# A nanobody against a monooxygenase from Epibacterium ulvae

A helical tyrosine, offering both an aromatic face and a hydroxyl, marked the site where a 114-residue nanobody met the antibiotic biosynthesis monooxygenase of Epibacterium ulvae. The structures were all predictions, and every binding outcome was deduced from them without experiment.

Target: MTSAPDIRIFLTGYIDIPETLYATVMAALPTHVALTRAERGCLTFEVSEDNAVSGRLRVFEIFKDQTAFDAHQLRTQQSQWYQITREIPRHFQTAVGHPPETR

Starting nanobody: QVQLVESGGGLVQVGGSLRLSCVVSGSSFSLNPIGWYRQAPGKRREMVADILATGTTNYAGSVKGRFTISRDNAKKTSYLQMNNVKPEDTGVYYCRLDFPNNYWGQGTQVTVSS

The predicted pose of the binder on its target:
Amino acid sequence: MTSAPDIRIFLTGYIDIPETLYATVMAALPTHVALTRAERGCLTFEVSEDNAVSGRLRVFEIFKDQTAFDAHQLRTQQSQWYQITREIPRHFQTAVGHPPETR
Amino acid sequence: QVQLVESGGGLVQVGGSLRLSCVVSGSSFSLNPIGWYRQAPGKRREMVADILATGTTNYAGSVKGRFTISRDNAKKTSYLQMNNVKPEDTGVYYCRLDFPNNYWGQGTQVTVSS
Repeated sequence: MTSAPDIRIFLTGYIDIPETLYATVMAALPTHVALTRAERGCLTFEVSEDNAVSGRLRVFEIFKDQTAFDAHQLRTQQSQWYQITREIPRHFQTAVGHPPETR
Repeated sequence: QVQLVESGGGLVQVGGSLRLSCVVSGSSFSLNPIGWYRQAPGKRREMVADILATGTTNYAGSVKGRFTISRDNAKKTSYLQMNNVKPEDTGVYYCRLDFPNNYWGQGTQVTVSS
């Protein structure tokens, strides 16, 4: 007997916000979170400031499948969030069916 | 794994033209912004141009009217057409694919000679 495969897309990681962009990024964050959580296939979207590393935002995301994740990426690149954060390096990992392993 | 390979660099005379290519593998490509950056010796890497999945383009002021970015989704390739090149265009040119991370190529050297 086999169970159906888990096709959810998991993303974890962080960005380190430069001090010059901190206020701008933090002002845009609530809208980005609200719009992402409103997307049809978004199951989890959590963003929090790291307790130990100043300026670091940690991200944990779950989408129901690849189609939902792709739709999220398309909406994001058309948003003001992308324009504000486009030059901030992203340190993300993705996995299917389980959270990525931390390195 | 997402891989990006730039090509088309080389020596070009002031006022001349050169076309750079960036071939992407390991990604659907058509859903991702792709951009070109350059780095001159001793300077920071700077954005030159990008093109979104929608086809919207953006250019650095120093290259507007001289450079054109394009993409061919069937070939998973971005092109940077460099016209009327100037000495300040000398540097290593990198392509970058966005989402979920930033993915970079190894670069191709462009040298503008007088």

That tyrosine, Y82, lay under the nanobody's P33, D98 and F99. Nearby, the target presented helical Q77 and R86, a loop from E87 to R90, and a strand carrying F92. Numbering is sequential along each chain, not by antibody convention. Mutated positions belong to the nanobody, and the residues they touched belong to the target.

## Mutant 1

The first mutant changed D to Q at position 50 in CDR2 and N to K at position 102 in CDR3. D50 had formed a salt bridge with R86, while N102 grazed I88, P89 and R90. The modelled interaction got stronger, making this the running best. Q50 hydrogen-bonded to Y82 and R86; K102 bonded to the R86 backbone and lay along the loop, despite R90's like charge. Longer reach may have helped at either position.

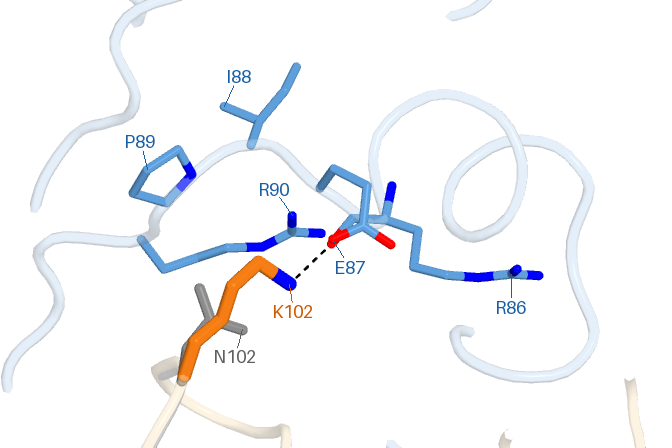
N to K at position 102 (old side chain gray, new orange) beside target residues R86 to R90 (blue). Here and below, any dashes link polar atoms that lie close in one sampled model; the text follows the consensus of the predictions, so the two can differ.

## Mutant 2

Q to V at position 50 accompanied F to K at position 99. Q50 had bonded to Y82 and R86, and F99 rested against Q73, T76, Q77 and Y82. The modelled interaction weakened sharply, leaving no reliable pose. Valine cannot make those bonds, and lysine may have put a charge where packing was needed.

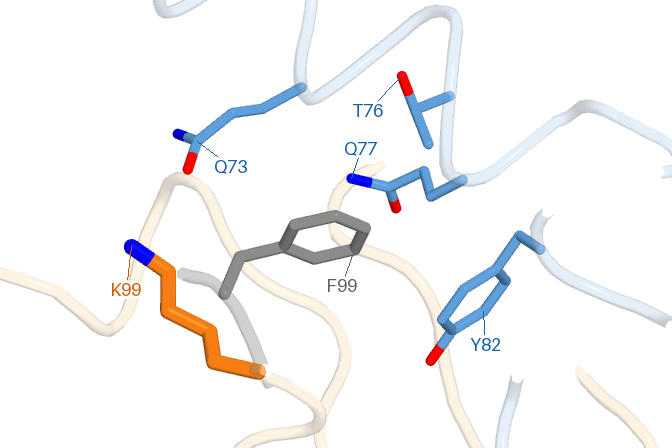
F to K at position 99, overlaid on the earlier pose, near Q73, T76, Q77 and Y82.

## Mutant 3

Next came P to Y at position 100, which had touched F92, and K to N at position 102, which had lined the loop. The modelled interaction was far weaker, with no trustworthy placement. Since the starting design accommodated N102, the bulky tyrosine was the likelier culprit.

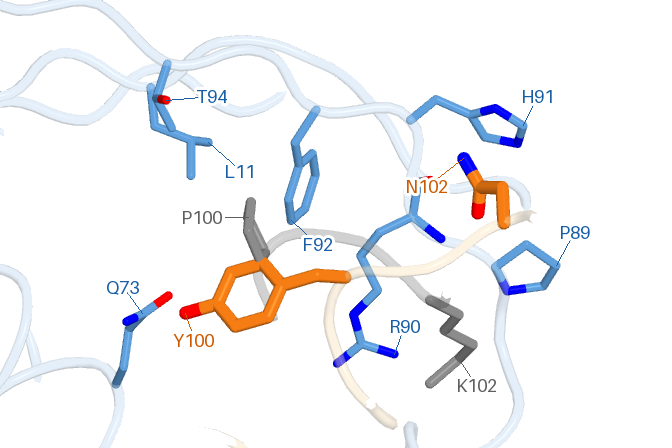
P to Y at position 100 and K to N at position 102, overlaid on the earlier pose, near P89, R90 and F92.

## Mutant 4

This mutant paired N to E at position 58, which had skimmed R86, with N to F at position 101, which had contacted R90 and F92 and bonded to the F92 backbone. A much weaker modelled interaction followed, without a dependable pose. Phenylalanine may have disrupted a polar contact with the strand.

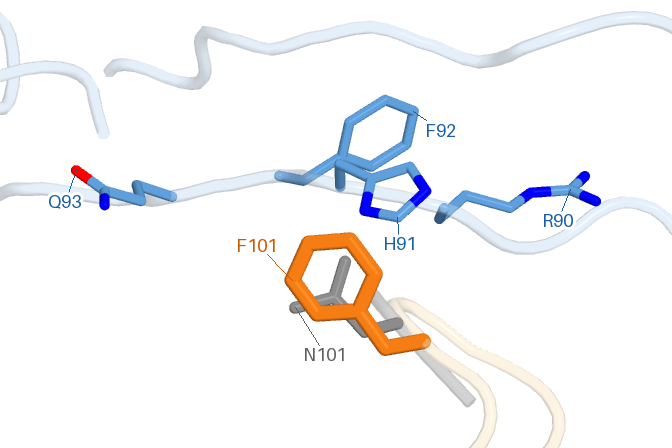
N to F at position 101, overlaid on the earlier pose, near R90 and F92.

## Mutant 5

Four mutations came together: L to T at position 31, L to V at position 52, R to L at position 96 and F to M at position 99. L31 had touched D70 and Q77, L52 brushed Q77 and Y82, R96 paired with E87, and F99 covered Q73, T76, Q77 and Y82.

The modelled interaction strengthened, and this became the running best. T31 and M99 kept their predecessors' contacts, V52 settled against Q77, and L96 had no lasting partner. The nanobody's D98 gained a salt bridge to R90. Slimmer side chains may have seated better, though no mutation could be credited individually.

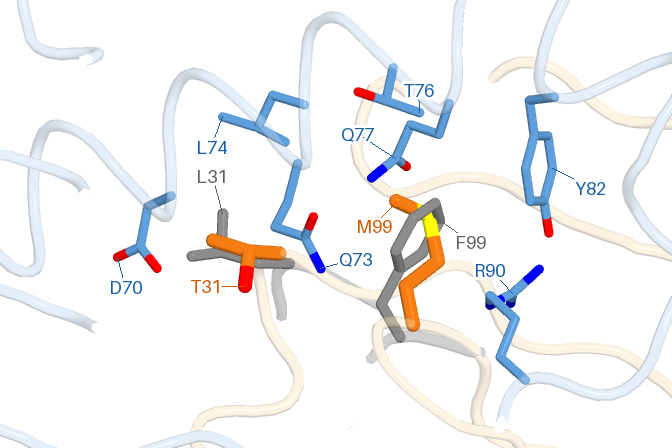
L to T at position 31 and F to M at position 99, near D70, Q77 and Y82.

## Mutant 6

D to N at position 98 was combined with N to L at position 101. D98 had engaged Y82 and R90, and N101 the F92 backbone. The modelled interaction became much weaker and the pose uncertain. Losing either the charge or the amide could have been responsible.

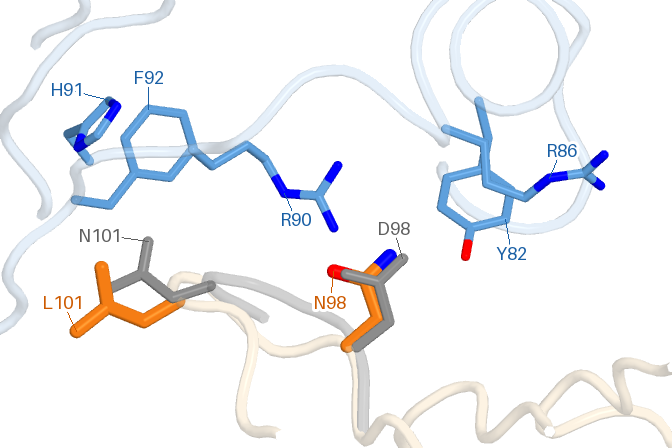
D to N at position 98 and N to L at position 101, overlaid on the earlier pose, near Y82, R90 and F92.

## Mutant 7

The mutations were T to L at position 31, P to Q at position 33, L to R at position 96 and P to D at position 100. T31 had contacted D70 and Q77, P33 Q77 and Y82, and P100 the R90 region through its backbone; L96 had no steady partner. The modelled interaction weakened greatly, and no convincing complex emerged. L31 and R96 had been tolerated before, so suspicion fell on losing the loop-stiffening prolines.

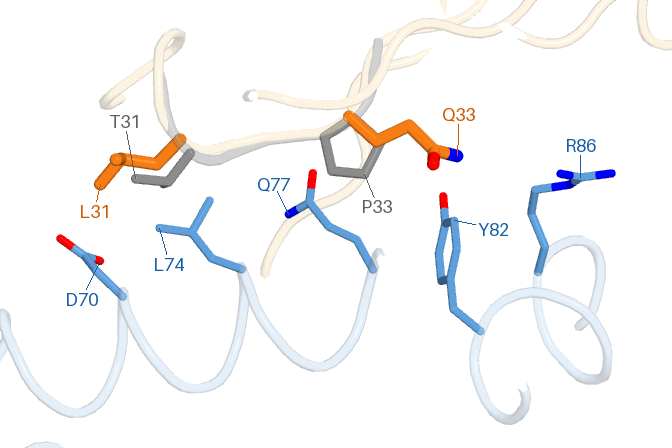
T to L at position 31 and P to Q at position 33, overlaid on the earlier pose, near D70, Q77 and Y82.

## Mutant 8

Here T to L at position 31 joined I to M at position 34, M to W at position 99 and P to Y at position 100. T31 had met D70 and Q77, I34 nothing consistently, M99 the helical patch around Q77, and P100 R90. The modelled interaction was far weaker, with no reliable pose. Two large neighboring rings may have crowded CDR3.

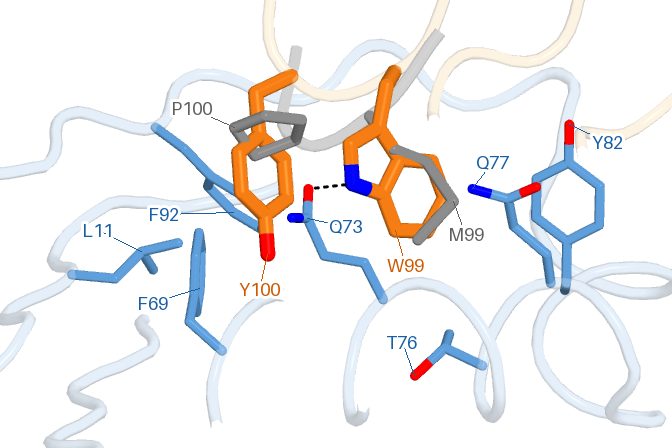
M to W at position 99 and P to Y at position 100, near Q73, Y82 and F92.

## Mutant 9

Q to H at position 50 came with P to I at position 100. Q50 had bonded to Y82 and R86, and P100's backbone to R90. The modelled interaction dropped steeply and the placement became unreliable. Histidine may have missed glutamine's partners, or isoleucine may have altered the CDR3 turn.

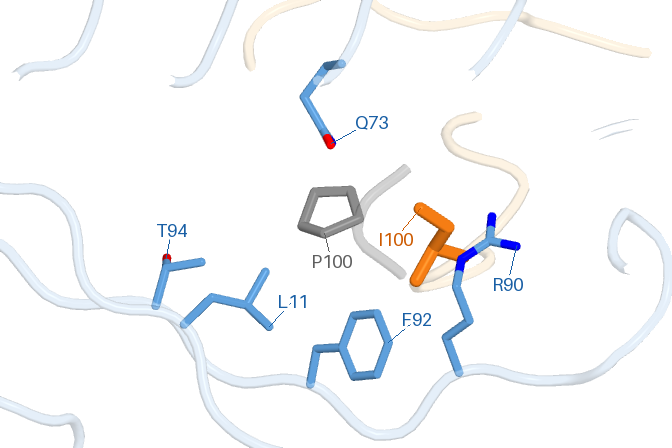
P to I at position 100, overlaid on the earlier pose, near L11, R90 and F92.

## Mutant 10

This mutant carried T to F at position 54, which had bonded to Q78, and N to R at position 101, which had bonded to the F92 backbone. The modelled interaction got much weaker, without a credible pose. Both replacements were probably bulky for these small polar positions.

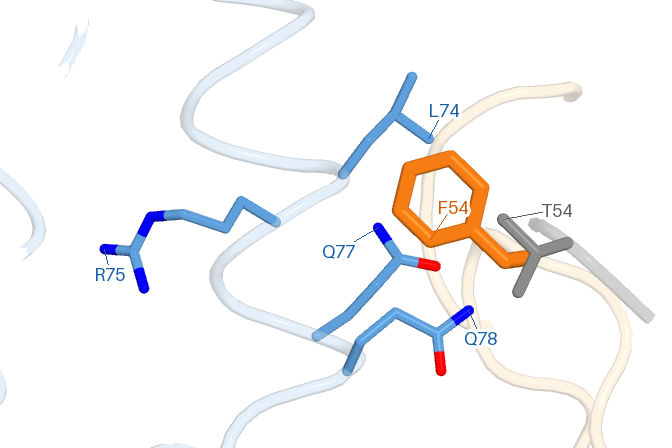
T to F at position 54, overlaid on the earlier pose, near L74, Q77 and Q78.

## Mutant 11

L to R at position 96 was tried with K to Q at position 102. L96 had lacked a partner, while K102 touched R86 and E87, close to the positive R90. The modelled interaction grew stronger, giving a new running best.

R96 regained its salt bridge to E87 and bonded to the R86 backbone. Q102 bonded to the backbone of R86, I88 and R90 and rested on P89. A neutral amide plausibly suited this exposed backbone without repelling R90, although R96 could equally have contributed. The nanobody's D98 lost its R90 salt bridge.

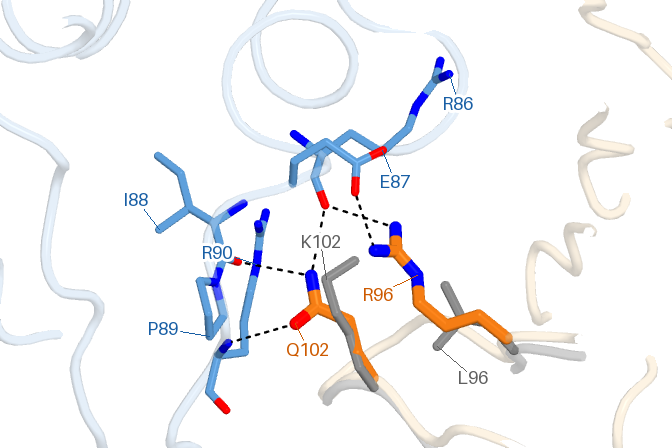
L to R at position 96 and K to Q at position 102, beside R86 to R90.

## Mutant 12

The next pair was P to H at position 33, which had lain against Q77 and Y82, and V to Q at position 52, which had touched Q77. The modelled interaction weakened markedly. H33 kept both partners and added hydrogen bonds to Q77, but Q52 made no steady contact, and the nanobody's Q50 lost its R86 bond. The new bonds may have come at the expense of the surrounding fit.

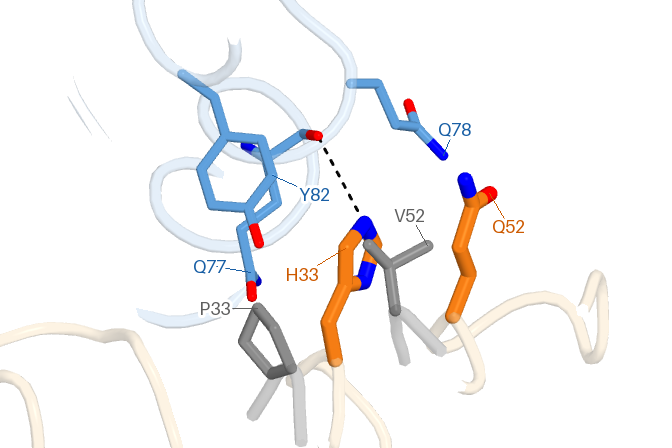
P to H at position 33 and V to Q at position 52, near Q77 and Y82.

## Mutant 13

S to N at position 28, previously without a stable contact, accompanied V to L at position 52, previously against Q77. The modelled interaction was essentially unchanged, so the running best stood. N28 grazed D70, L52 grazed Q77 and Y82, and the nanobody's T54 lost its Q78 bond. These peripheral contacts seemed to matter little.

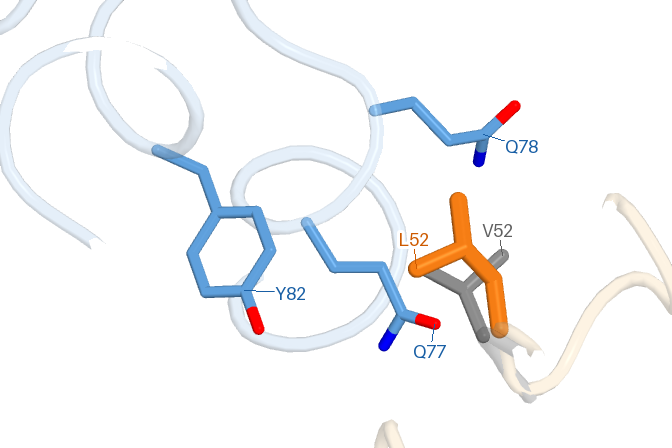
V to L at position 52, near Q77, Q78 and Y82.

## Mutant 14

This mutant combined P to Q at position 33, I to M at position 34, N to Y at position 58 and Q to R at position 102. P33 had covered Q77 and Y82, I34 had no regular partner, N58 skimmed R86, and Q102 gripped the loop backbone. The modelled interaction was far weaker and the pose unresolved. Arginine near R90 and the missing proline were both plausible causes.

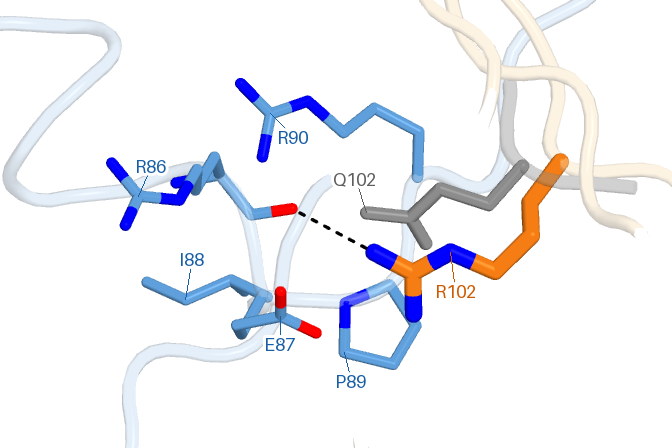
Q to R at position 102, beside R86 to R90.

## Mutant 15

Q to D at position 50 was paired with M to L at position 99. Q50 had bridged Y82 and R86, and M99 covered Q73, T76, Q77 and Y82. The modelled interaction got weaker. L99 kept all four partners, while D50 formed a salt bridge with R86 but lost Y82. Holding both residues may have been worth more than the charge pair, though leucine could also have cost something.

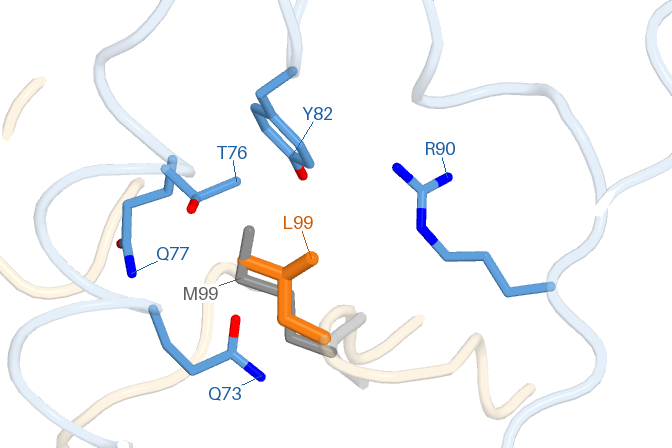
M to L at position 99, near Q73, T76, Q77 and Y82.

## Mutant 16

V to L at position 52, which had touched Q77, came with D to G at position 98, which had bonded to Y82. The modelled interaction fell off sharply. L52 only brushed Q77, G98 held nothing, and the nanobody's R96 lost its E87 salt bridge. Because mutant 13 tolerated L52, glycine was the likelier cause, removing a hydrogen bond and perhaps loosening CDR3.

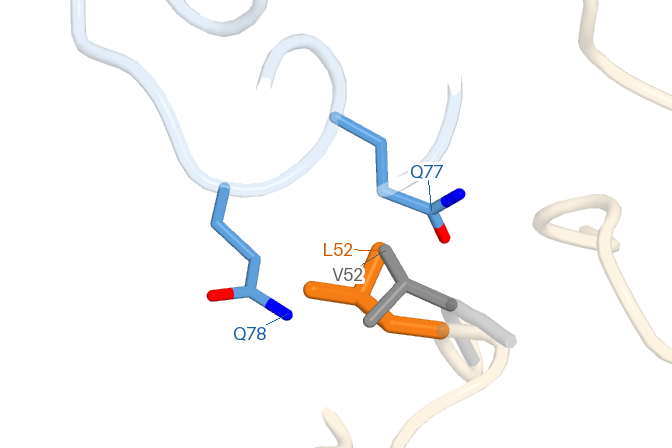
V to L at position 52, near Q77 and Q78.

## Mutant 17

The changes were T to L at position 31, P to E at position 33, V to L at position 52 and P to D at position 100. T31 had contacted D70 and Q77, P33 Q77 and Y82, and V52 Q77; P100 lay lightly near F92 and T94.

The modelled interaction was much weaker. L31 kept its contacts, L52 grazed R86, E33 engaged Q77, Y82 and R86, and D100 reached R90 and T94. However, the nanobody's Q50 lost Y82 and its A53 lost Q77. Replacing the prolines may have disturbed the fit despite the new salt bridge from E33 to R86.

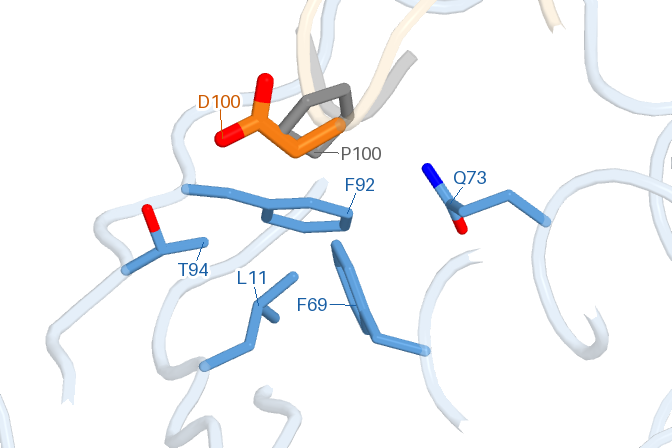
P to D at position 100, near L11, F92 and T94.

## Mutant 18

A to L at position 53 joined T to N at position 54. A53's backbone had bonded to Q77, and T54 to Q78. The modelled interaction weakened substantially. L53 kept its bond and reached L74, but N54 merely brushed L74 and Q78. The nanobody also lost contacts with D70, Y82 and R86, suggesting that a bulkier CDR2 tip shifted it.

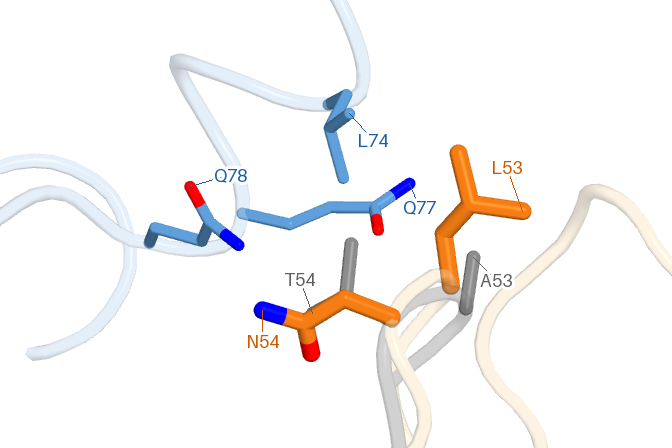
A to L at position 53 and T to N at position 54, near L74, Q77 and Q78.

## Mutant 19

M to L at position 99 was combined with P to D at position 100. M99 had covered the patch around Q77, while P100 lightly touched residues including L11 and F92. A weaker modelled interaction resulted. L99 exchanged its packing for a backbone bond to Q73, and D100 made only glancing contacts. Since L99 packed normally in mutant 15, losing the proline may have displaced it.

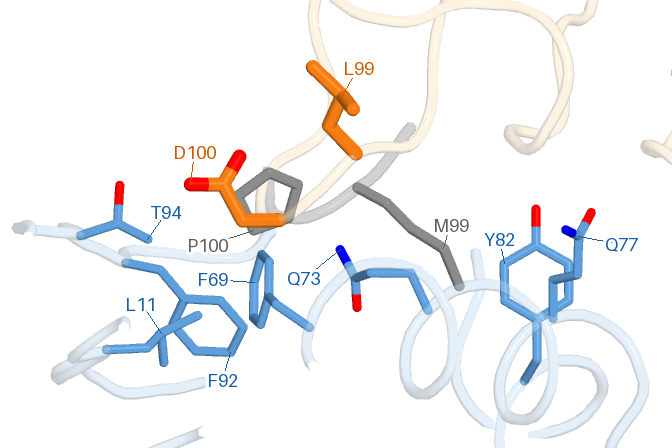
M to L at position 99 and P to D at position 100, near Q73, Y82 and F92.

## What the target wants

Mutant 11 was the overall best, with a confidently predicted interface and a modelled interaction far stronger than the start's. It differed from the start in carrying T31, Q50, V52, M99 and Q102.

Final nanobody: QVQLVESGGGLVQVGGSLRLSCVVSGSSFSTNPIGWYRQAPGKRREMVAQIVATGTTNYAGSVKGRFTISRDNAKKTSYLQMNNVKPEDTGVYYCRLDMPNQYWGQGTQVTVSS

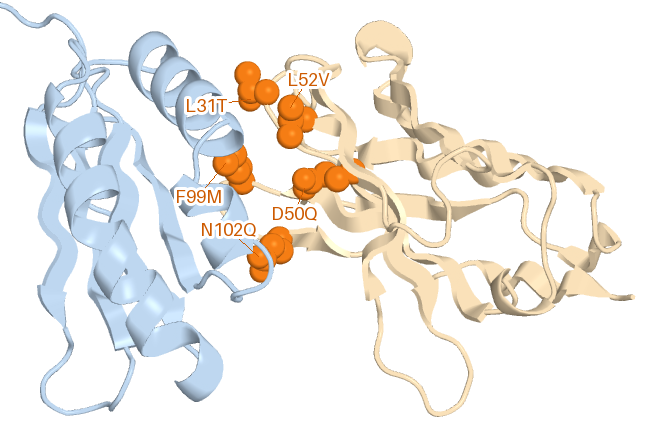
The final complex, with the target pale blue, the nanobody pale orange and side chains differing from the start as orange spheres.

Against the target's Q77 and Y82, the predictions favored compact proline at nanobody position 33 and flexible, nonpolar methionine at position 99, with small residues at positions 53 and 54. They favored glutamine at position 50 to span Y82 and R86, and aspartate at position 98 to accept Y82's hydrogen bond. Along the target's loop and strand, they favored arginine at position 96, joining the nanobody's Y37 on E87, and neutral amides at positions 101 and 102 to bind exposed backbone.

Every mutant that replaced the nanobody's P33, D98, P100 or N101 had a weaker modelled interaction, as did those adding aromatic bulk at position 54 or tryptophan at position 99. These mutations always came with others, so they are best avoided provisionally. Overall, the predictions favored preserving loop shape and well-placed hydrogen bonds over adding bulk or extra charge.